The target is a transcriptional regulator from Sphingobium, possibly a single domain of it.

Target sequence: MTLQDYLSREGLTFTAFAALIGTKYPRTVERYAKGQQIPDRTMMLRIVDKTRSEVMPNDFYGVGHVAPDTSSSVAPSPGNSPATSPLAEETV

Starting antibody Fv, with heavy (H:) and light (L:) chains each numbered sequentially: VH: EVQLVESGGGLVQPGGSLRLSCAASGFTFSSYSMTWVRQAPGKGLEWVSVIWIDGDTNYADSVKGRFTISRHNSKNTLFLQMNSLRAEDTAVYYCARVGYYFELDVWGQGTTVTVSS VL: DIQMTQSPSSLSASVGDRVTITCRASQSVDQLLNWYQQKPGKAPKLLIFAAKRLETGAPSRFSGSGSGTDFTLTISSLQPEDFATYYCQQVLNPDAWTFGQGTKLEIK

Structure prediction before any mutation:
């Protein structure tokens, strides 16, 4: 399943999931979920681990693929992702 | 059955050292982050340290530089090396397993460390 | 460090009562808040994680609510075995996974 669908199903915010995968930047998780950035190898392994393999590398190469904006891209919608607060900077 | 068993507690003088062990069984130890939590007599719970599955560590400020968390995955064992011990380190020390939402879902029975002259 | 303040510090209640315990964080911990039960002489036991999720094997009379800074643990109908001290814990900031000071629940 996509990361965005996983976060929605689990009721996880970008802030909470950022903490769980060890990044202090909820905006990075937002970019992953919106298909604006493909996670690197290290972050991909953490995502697979923390989602118990429900989100896999291939799930980032469909509608969630990080590519130049195209007609197949889903425009960012206010209903897709909550705004993420920078609540726990260095301490996440 | 998932189980954690601490050992290595005892009486030690201020400035001394002690090494705690936590034996894990009933789960794939190397797949879980592990933590130490302590409780001073009559007091609440205090987080001490965590070791992540990739080997990175975090420490409470009160123990940083004095305590070292480590693990031996092939022996299913977590350790806490405690150096430069102080009276305020007197507590029951628990090891705990860290779940997917950082919940501490399995706890040992605790081992008692007493630091006094 | 994120400070976790529980209230009340202690309370007494009768079997069958609805009991609420609150936990307040000095800054947002989002949804990464756990609740533990500790009986005298025993290790803590996980009850609630991610603010609202009931741990497997925990009695269904326990529930958690809240997000951000204000959280509540509720026992819908108090039982004699619920005599214990209850702790909240924030796990958003891995440099200090701070616990609340505890709430001692006594059964009348």

All structures and binding effects described here are computed predictions, and none has been measured.

The first candidate changes H:phenylalanine 102 to asparagine, replacing a CDR-H3 ring that rests on the target's Ala19 and Leu20 (target residues carry no prefix). The substitution is predicted to stabilize the complex, and this design becomes the reference. H:Asn102 stays against Leu20 and hydrogen bonds to Lys50 and the Ala19 backbone, suggesting that the ring left polar partners unused. The pose also shifts: CDR-H2 gains contacts with Gly22, Arg46 and Asp49, while CDR-L1 loses some around Leu12, Thr13 and Thr15.

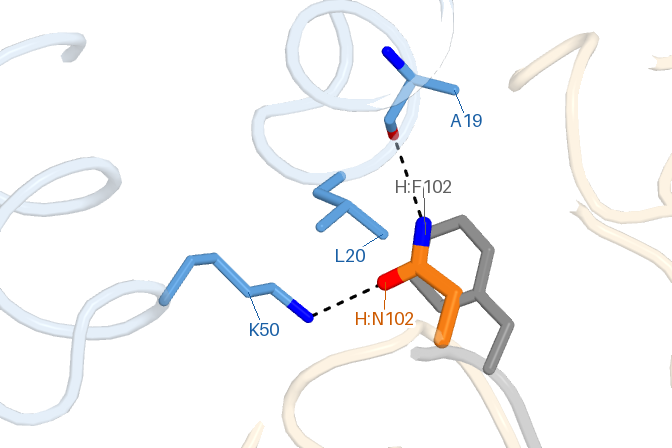
H:Phe102 to asparagine, with the old side chain in gray, the new one in orange and the target's Ala19, Leu20 and Lys50 in blue. Throughout, dashed lines are the polar contacts of just the one model drawn; only those that persist from model to model count as bonds in the text.

Next, H:isoleucine 53 to serine is paired with L:leucine 32 to tyrosine. The isoleucine lies against Leu45 and Asp49, and the leucine covers Ala16, Ala19 and Leu20. This candidate badly underperforms in silico and is dropped. It cannot be placed reliably on the target, so its contacts are unknown. Lost hydrophobic contact at H:53 or crowding at L:32 could be responsible.

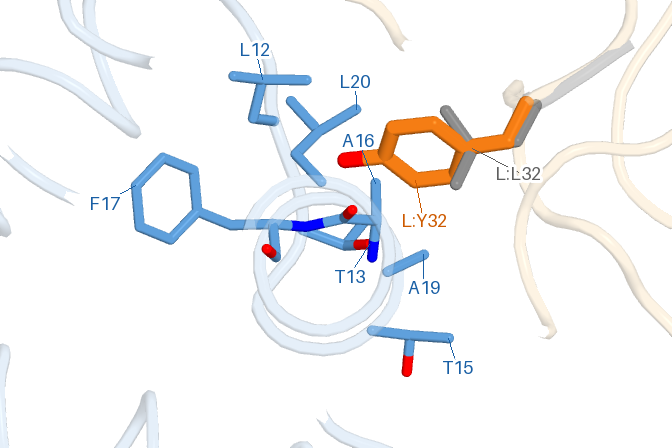
L:Leu32 to tyrosine, laid onto the reference pose near target residues including Ala16, Ala19 and Leu20.

Another candidate combines H:serine 31 to threonine with H:tyrosine 101 to lysine. The serine only grazes Asp49, whereas the tyrosine hydrogen bonds to Glu10 and leans on Leu12 and Leu20. The modelled interface holds about level, and the reference stays. H:Thr31 remains peripheral, while H:Lys101 forms a salt bridge with Glu10 but leaves both leucines. The charge pair may offset the lost ring contacts.

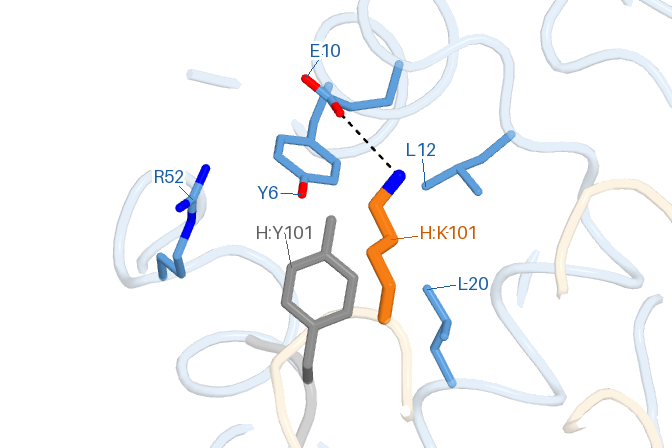
H:Tyr101 to lysine, with the target's Tyr6, Glu10, Leu12, Leu20 and Arg52.

In the light chain, L:aspartate 30 to glutamate comes with L:leucine 92 to isoleucine. The aspartate hydrogen bonds to Thr13, and the leucine touches Ala19. The modelled interface improves, and both substitutions enter the reference. L:Glu30 keeps the hydrogen bond and also lies along Thr13 and Thr15, while L:Ile92 meets Thr15 as well as Ala19. H:Asn102 gains a bond to the Leu20 backbone, though L:Arg53 loses one to the Glu10 backbone. Fuller coverage of the helix around Thr15 is a plausible cause, but neither substitution can be credited alone.

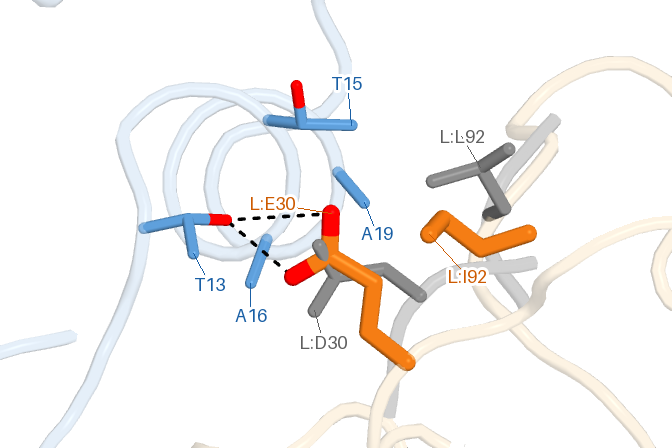
L:Asp30 to glutamate and L:Leu92 to isoleucine, with the target's Thr13, Thr15, Ala16 and Ala19.

H:serine 33 to threonine is then tried with L:glutamine 31 to lysine. The serine has no lasting target contact, and the glutamine hydrogen bonds to the Gly11 backbone. By the model, this candidate is about as likely to bind as the reference, which is retained. H:Thr33 just brushes Asp49 and Lys50. L:Lys31 bonds to the Glu10 backbone instead and touches Leu12, apparently an even trade.

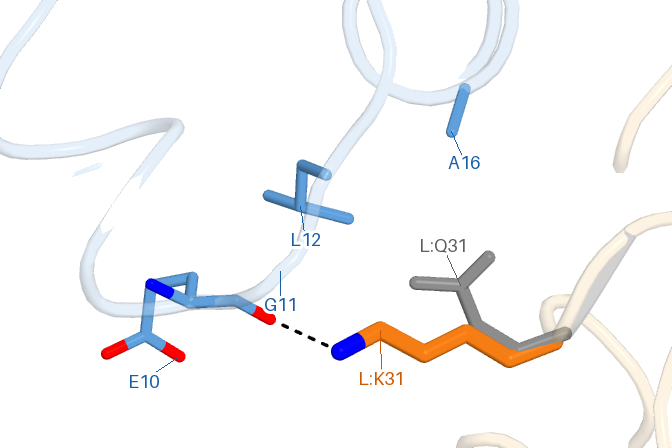
L:Gln31 to lysine, with the target's Glu10, Gly11, Leu12 and Ala16.

The substitution H:aspartate 56 to glutamate lengthens a CDR-H2 side chain that forms a salt bridge with Arg46. Predicted stability is essentially unchanged, and the aspartate stays. H:Glu56 makes only glancing contact with Arg46, so this bridge may be dispensable, perhaps because H:Asp54 also pairs with that arginine.

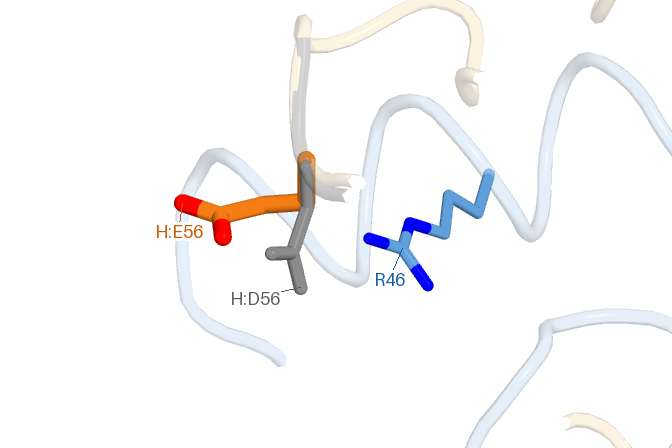
H:Asp56 to glutamate, with the target's Arg46.

The following candidate changes H:tryptophan 52 to phenylalanine and L:isoleucine 92 to valine. The tryptophan spans Gly22 and Arg46, and the isoleucine spans Thr15 and Ala19. The pair is predicted to destabilize the complex and is set aside. H:Phe52 scarcely reaches Arg46, L:Val92 keeps only Ala19, and H:Asn102 loses its bond to the Leu20 backbone. Both side chains shrink without adding a new interaction, which probably loosens the fit.

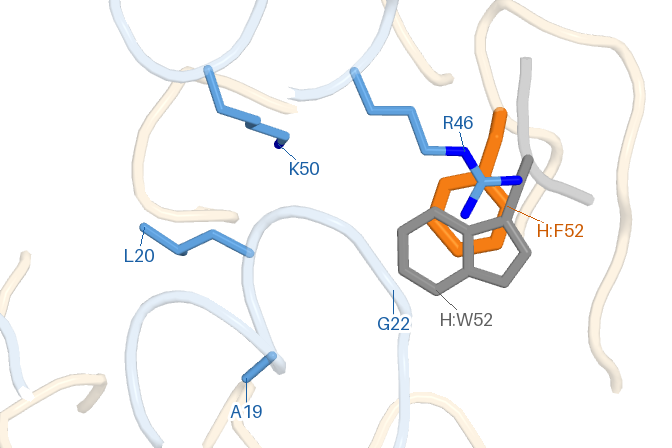
H:Trp52 to phenylalanine, with the target's Ala19, Leu20, Gly22, Arg46 and Lys50.

A single substitution, H:tryptophan 52 to glutamate, puts an acid in place of the same ring beside Gly22 and Arg46. It underperforms in silico, leaving the reference as it is. H:Glu52 lies against Arg46 without forming a salt bridge. Contact with Gly22 disappears, as does the bond from H:Asn102 to the Leu20 backbone. In this setting, the charge seems to earn too little to replace the ring.

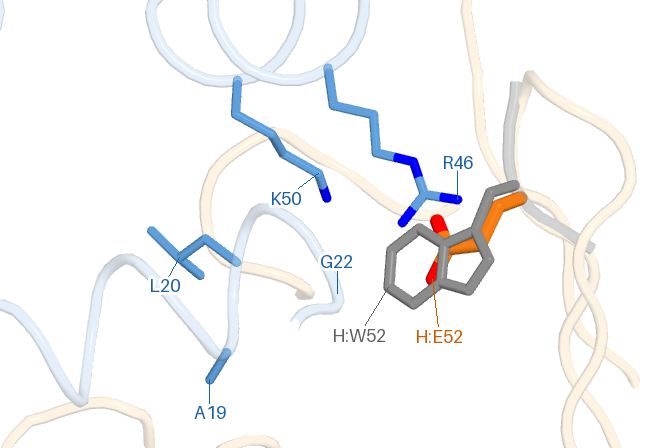
H:Trp52 to glutamate, with the target's Ala19, Leu20, Gly22, Arg46 and Lys50.

Next come L:glutamine 31 to asparagine and L:isoleucine 92 to leucine, altering the hydrogen bond donor to the Gly11 backbone and the residue covering Thr15 and Ala19. The modelled interface deteriorates, and neither is kept. L:Asn31 loses the bond and only skims Leu12 and Ala16, while L:Leu92 gives up Thr15. H:Asn102 again loses its Leu20 backbone bond. Shorter reach at L:31, different branching at L:92, or both may be at fault.

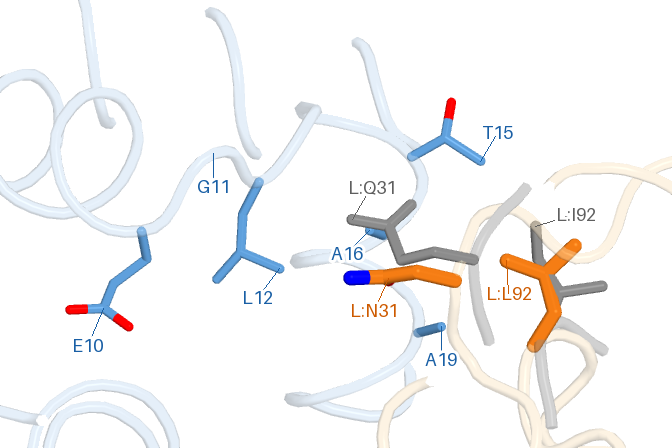
L:Gln31 to asparagine and L:Ile92 to leucine, near target residues including Gly11, Thr15 and Ala19.

L:glutamine 31 to lysine is now tested alone, again replacing the partner of the Gly11 backbone. The candidate performs on a par with the reference in silico and is not adopted. The lysine once more bonds to the Glu10 backbone and touches Leu12, while L:Arg53 sits near the like-charged Arg52. Either long donor seems able to serve this stretch of backbone.

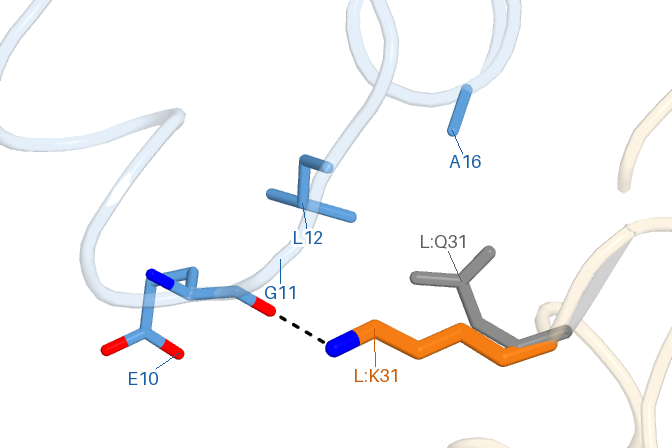
L:Gln31 to lysine on its own, with the target's Glu10, Gly11, Leu12 and Ala16.

In CDR-H1, H:serine 31 to asparagine changes a residue at the fringe of Asp49. The predicted complex is neither more nor less stable, so the serine remains. The asparagine is just as marginal a contact, and the position probably lies too far out for small polar replacements to matter.

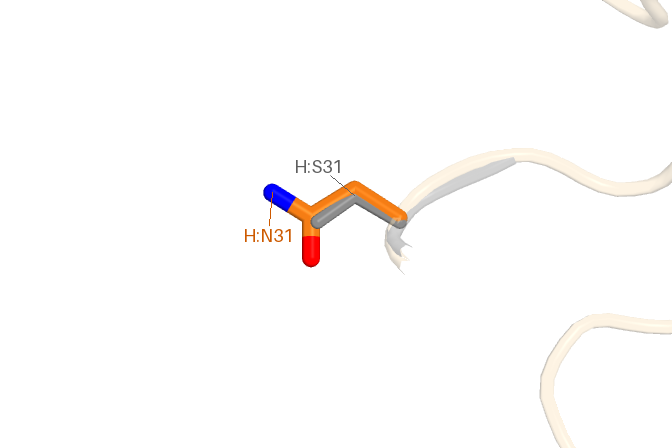
H:Ser31 to asparagine, with the old binder laid onto the new pose and no target residue close enough to draw.

H:asparagine 102 to serine shortens the side chain that rests on Leu20 and hydrogen bonds to Lys50 and the backbone of Ala19 and Leu20. By the model, this candidate is far less likely to bind, and it is discarded. H:Ser102 makes none of those bonds and hardly reaches Leu20 or Lys50. Polarity alone appears insufficient: the site seems to need the length of the amide and its ability to donate and accept at once.

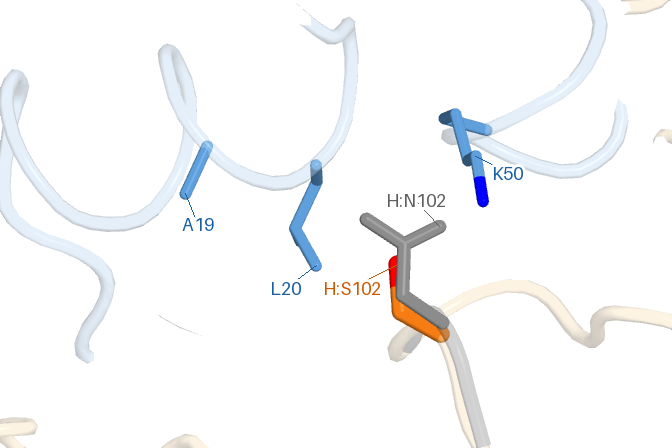
H:Asn102 to serine, with the target's Ala19, Leu20 and Lys50.

With H:aspartate 54 to asparagine, a residue that touches Thr42 and forms a salt bridge with Arg46 loses its charge but keeps its shape. The change is predicted to destabilize the complex and is not carried forward. H:Asn54 still meets Thr42 but offers Arg46 only a hydrogen bond, which points to the charge as the useful feature.

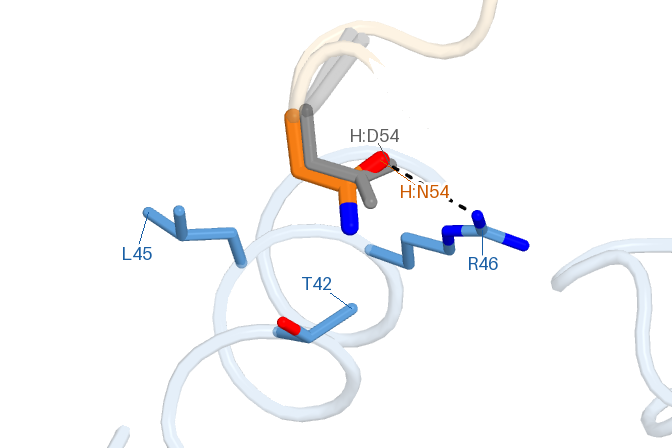
H:Asp54 to asparagine, with the target's Thr42, Leu45 and Arg46.

Another candidate joins H:tryptophan 52 to glutamate with H:glutamate 103 to serine. The tryptophan contacts Gly22 and Arg46, while the original glutamate has no persistent target contact. Together they outperform the reference in silico and become the new one. H:Glu52 lies against Arg46 and this time forms a salt bridge with Lys50, and H:Tyr100 gains a hydrogen bond to Tyr6 and contact with Thr51. The bonds from the H:Gly99 backbone to Lys50 and from H:Asn102 to the Ala19 backbone are lost, as is the contact of L:Glu30 with Thr15.

Since H:Glu52 alone underperformed on the same background, H:Ser103 makes the difference, although it stays clear of the target. Removing that acid may let CDR-H3 settle differently or free Lys50 to pair with H:Glu52. Whether the serine would help beside the tryptophan is untested.

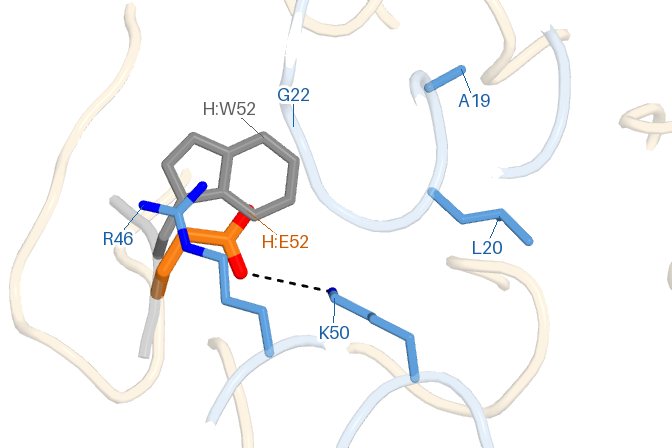
H:Trp52 to glutamate in the paired candidate, with the target's Ala19, Leu20, Gly22, Arg46 and Lys50.

From there, L:leucine 32 to valine is combined with L:isoleucine 92 to arginine. The leucine covers Ala16 and Leu20, and the isoleucine now only brushes Ala19. The modelled interface deteriorates, so the reference stands. L:Val32 keeps Leu20 but loses Ala16, and L:Arg92 skims Thr15 and Ala19 without finding an acidic partner. This largely nonpolar helix face may be poorly served by the shorter side chain, the charge, or both.

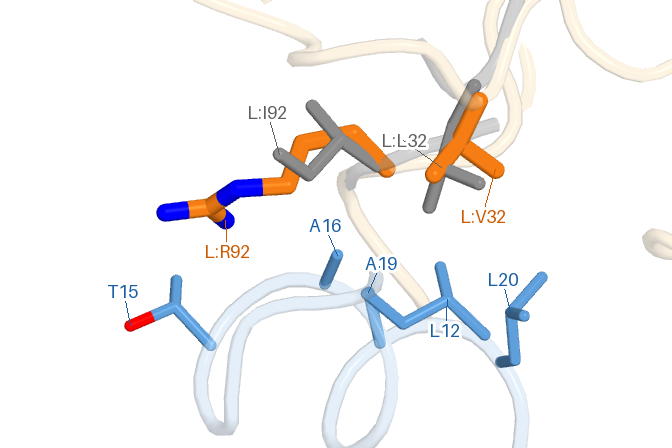
L:Leu32 to valine and L:Ile92 to arginine, with the target's Leu12, Thr15, Ala16, Ala19 and Leu20.

In CDR-H3, H:tyrosine 101 to phenylalanine accompanies H:asparagine 102 to proline. The tyrosine bonds to Glu10 and lies on Leu12 and Leu20, while the asparagine touches Leu20 and bonds to its backbone and to Lys50. The pair is predicted to destabilize the complex severely and is rejected. H:Phe101 retains only Leu12, and H:Pro102 only its nonpolar contact with Leu20. Losing the hydrogen bonds at both positions is the likely cause, and proline may also distort the loop.

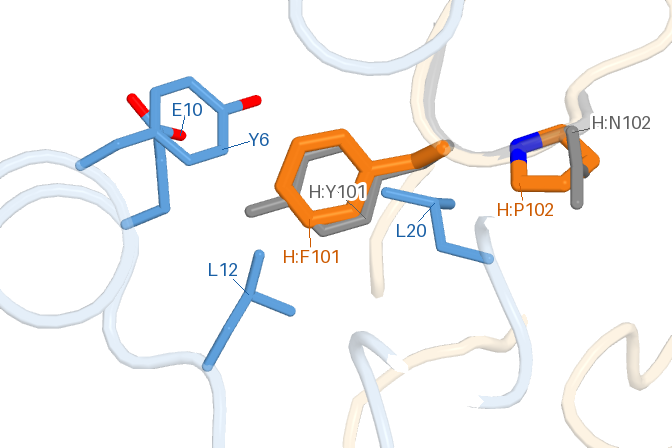
H:Tyr101 to phenylalanine and H:Asn102 to proline, with the old binder laid onto the new pose beside the target's Tyr6, Glu10, Leu12 and Leu20.

H:tyrosine 101 to arginine and L:leucine 32 to arginine together replace the ring that meets Glu10, Leu12 and Leu20 and the leucine over Ala16 and Leu20. The model finds this candidate much less likely to bind, and the reference is kept. No dependable binding geometry emerges, so contacts cannot explain the result. Two bulky positive charges around Leu20 would plausibly be hard to accommodate. The earlier tolerance of lysine at H:101 casts more suspicion on L:Arg32, without isolating it.

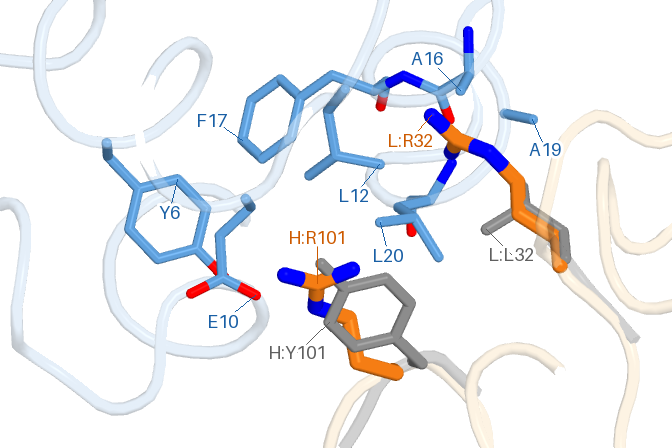
H:Tyr101 and L:Leu32 to arginine, laid onto the reference pose near target residues including Glu10, Leu12, Ala16 and Leu20.

The best design carries H:Glu52, H:Asn102, H:Ser103, L:Glu30 and L:Ile92. It far outperforms the starting antibody in silico, and its interface is predicted with confidence.

Final sequence: VH: EVQLVESGGGLVQPGGSLRLSCAASGFTFSSYSMTWVRQAPGKGLEWVSVIEIDGDTNYADSVKGRFTISRHNSKNTLFLQMNSLRAEDTAVYYCARVGYYNSLDVWGQGTTVTVSS VL: DIQMTQSPSSLSASVGDRVTITCRASQSVEQLLNWYQQKPGKAPKLLIFAAKRLETGAPSRFSGSGSGTDFTLTISSLQPEDFATYYCQQVINPDAWTFGQGTKLEIK

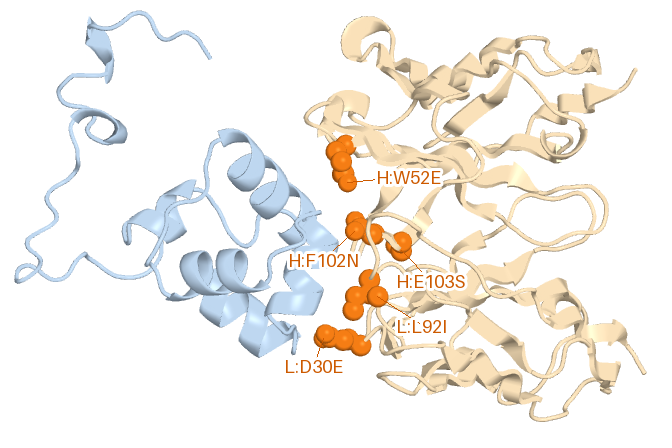
The whole final complex, with the target in pale blue, the binder in pale orange and side chains that differ from the start as orange spheres.

The predictions favor a binder that covers the nonpolar patch of Leu12, Ala16 and Leu20 while satisfying the polar groups around it. Asparagine at H:102 is the clearest preference, linking the Leu20 backbone to Lys50. Beside it, H:101 appears to need a group that engages Glu10, as tyrosine or lysine does, and L:32 is best left as leucine. H:Tyr100 adds contact with Tyr6, Thr51 and Arg52.

The basic helix face bearing Arg46 and Lys50 favors acids in CDR-H2: aspartate at H:54, and glutamate at H:52 when accompanied by serine at H:103. H:Ile53 covers Leu45 and Asp49 nearby. On the light chain, the models favor L:Glu30 at Thr13 together with L:Ile92, and a long donor at L:31 for the backbone of Glu10 or Gly11. L:Arg53 and L:Asp95 form salt bridges with Glu10 and Lys24, though neither was varied. H:31, H:33 and H:56 tolerate the conservative changes tried.

The predictions argue against shortening H:Asn102, neutralizing H:Asp54, or removing the H:52 ring without a compensating interaction. On the weaker evidence of paired substitutions, they also disfavor stripping the polar groups from H:101 and H:102, trimming the side chains at L:31, L:32 or L:92, and placing bulky or charged residues against the target's Ala16 to Leu20 helix face.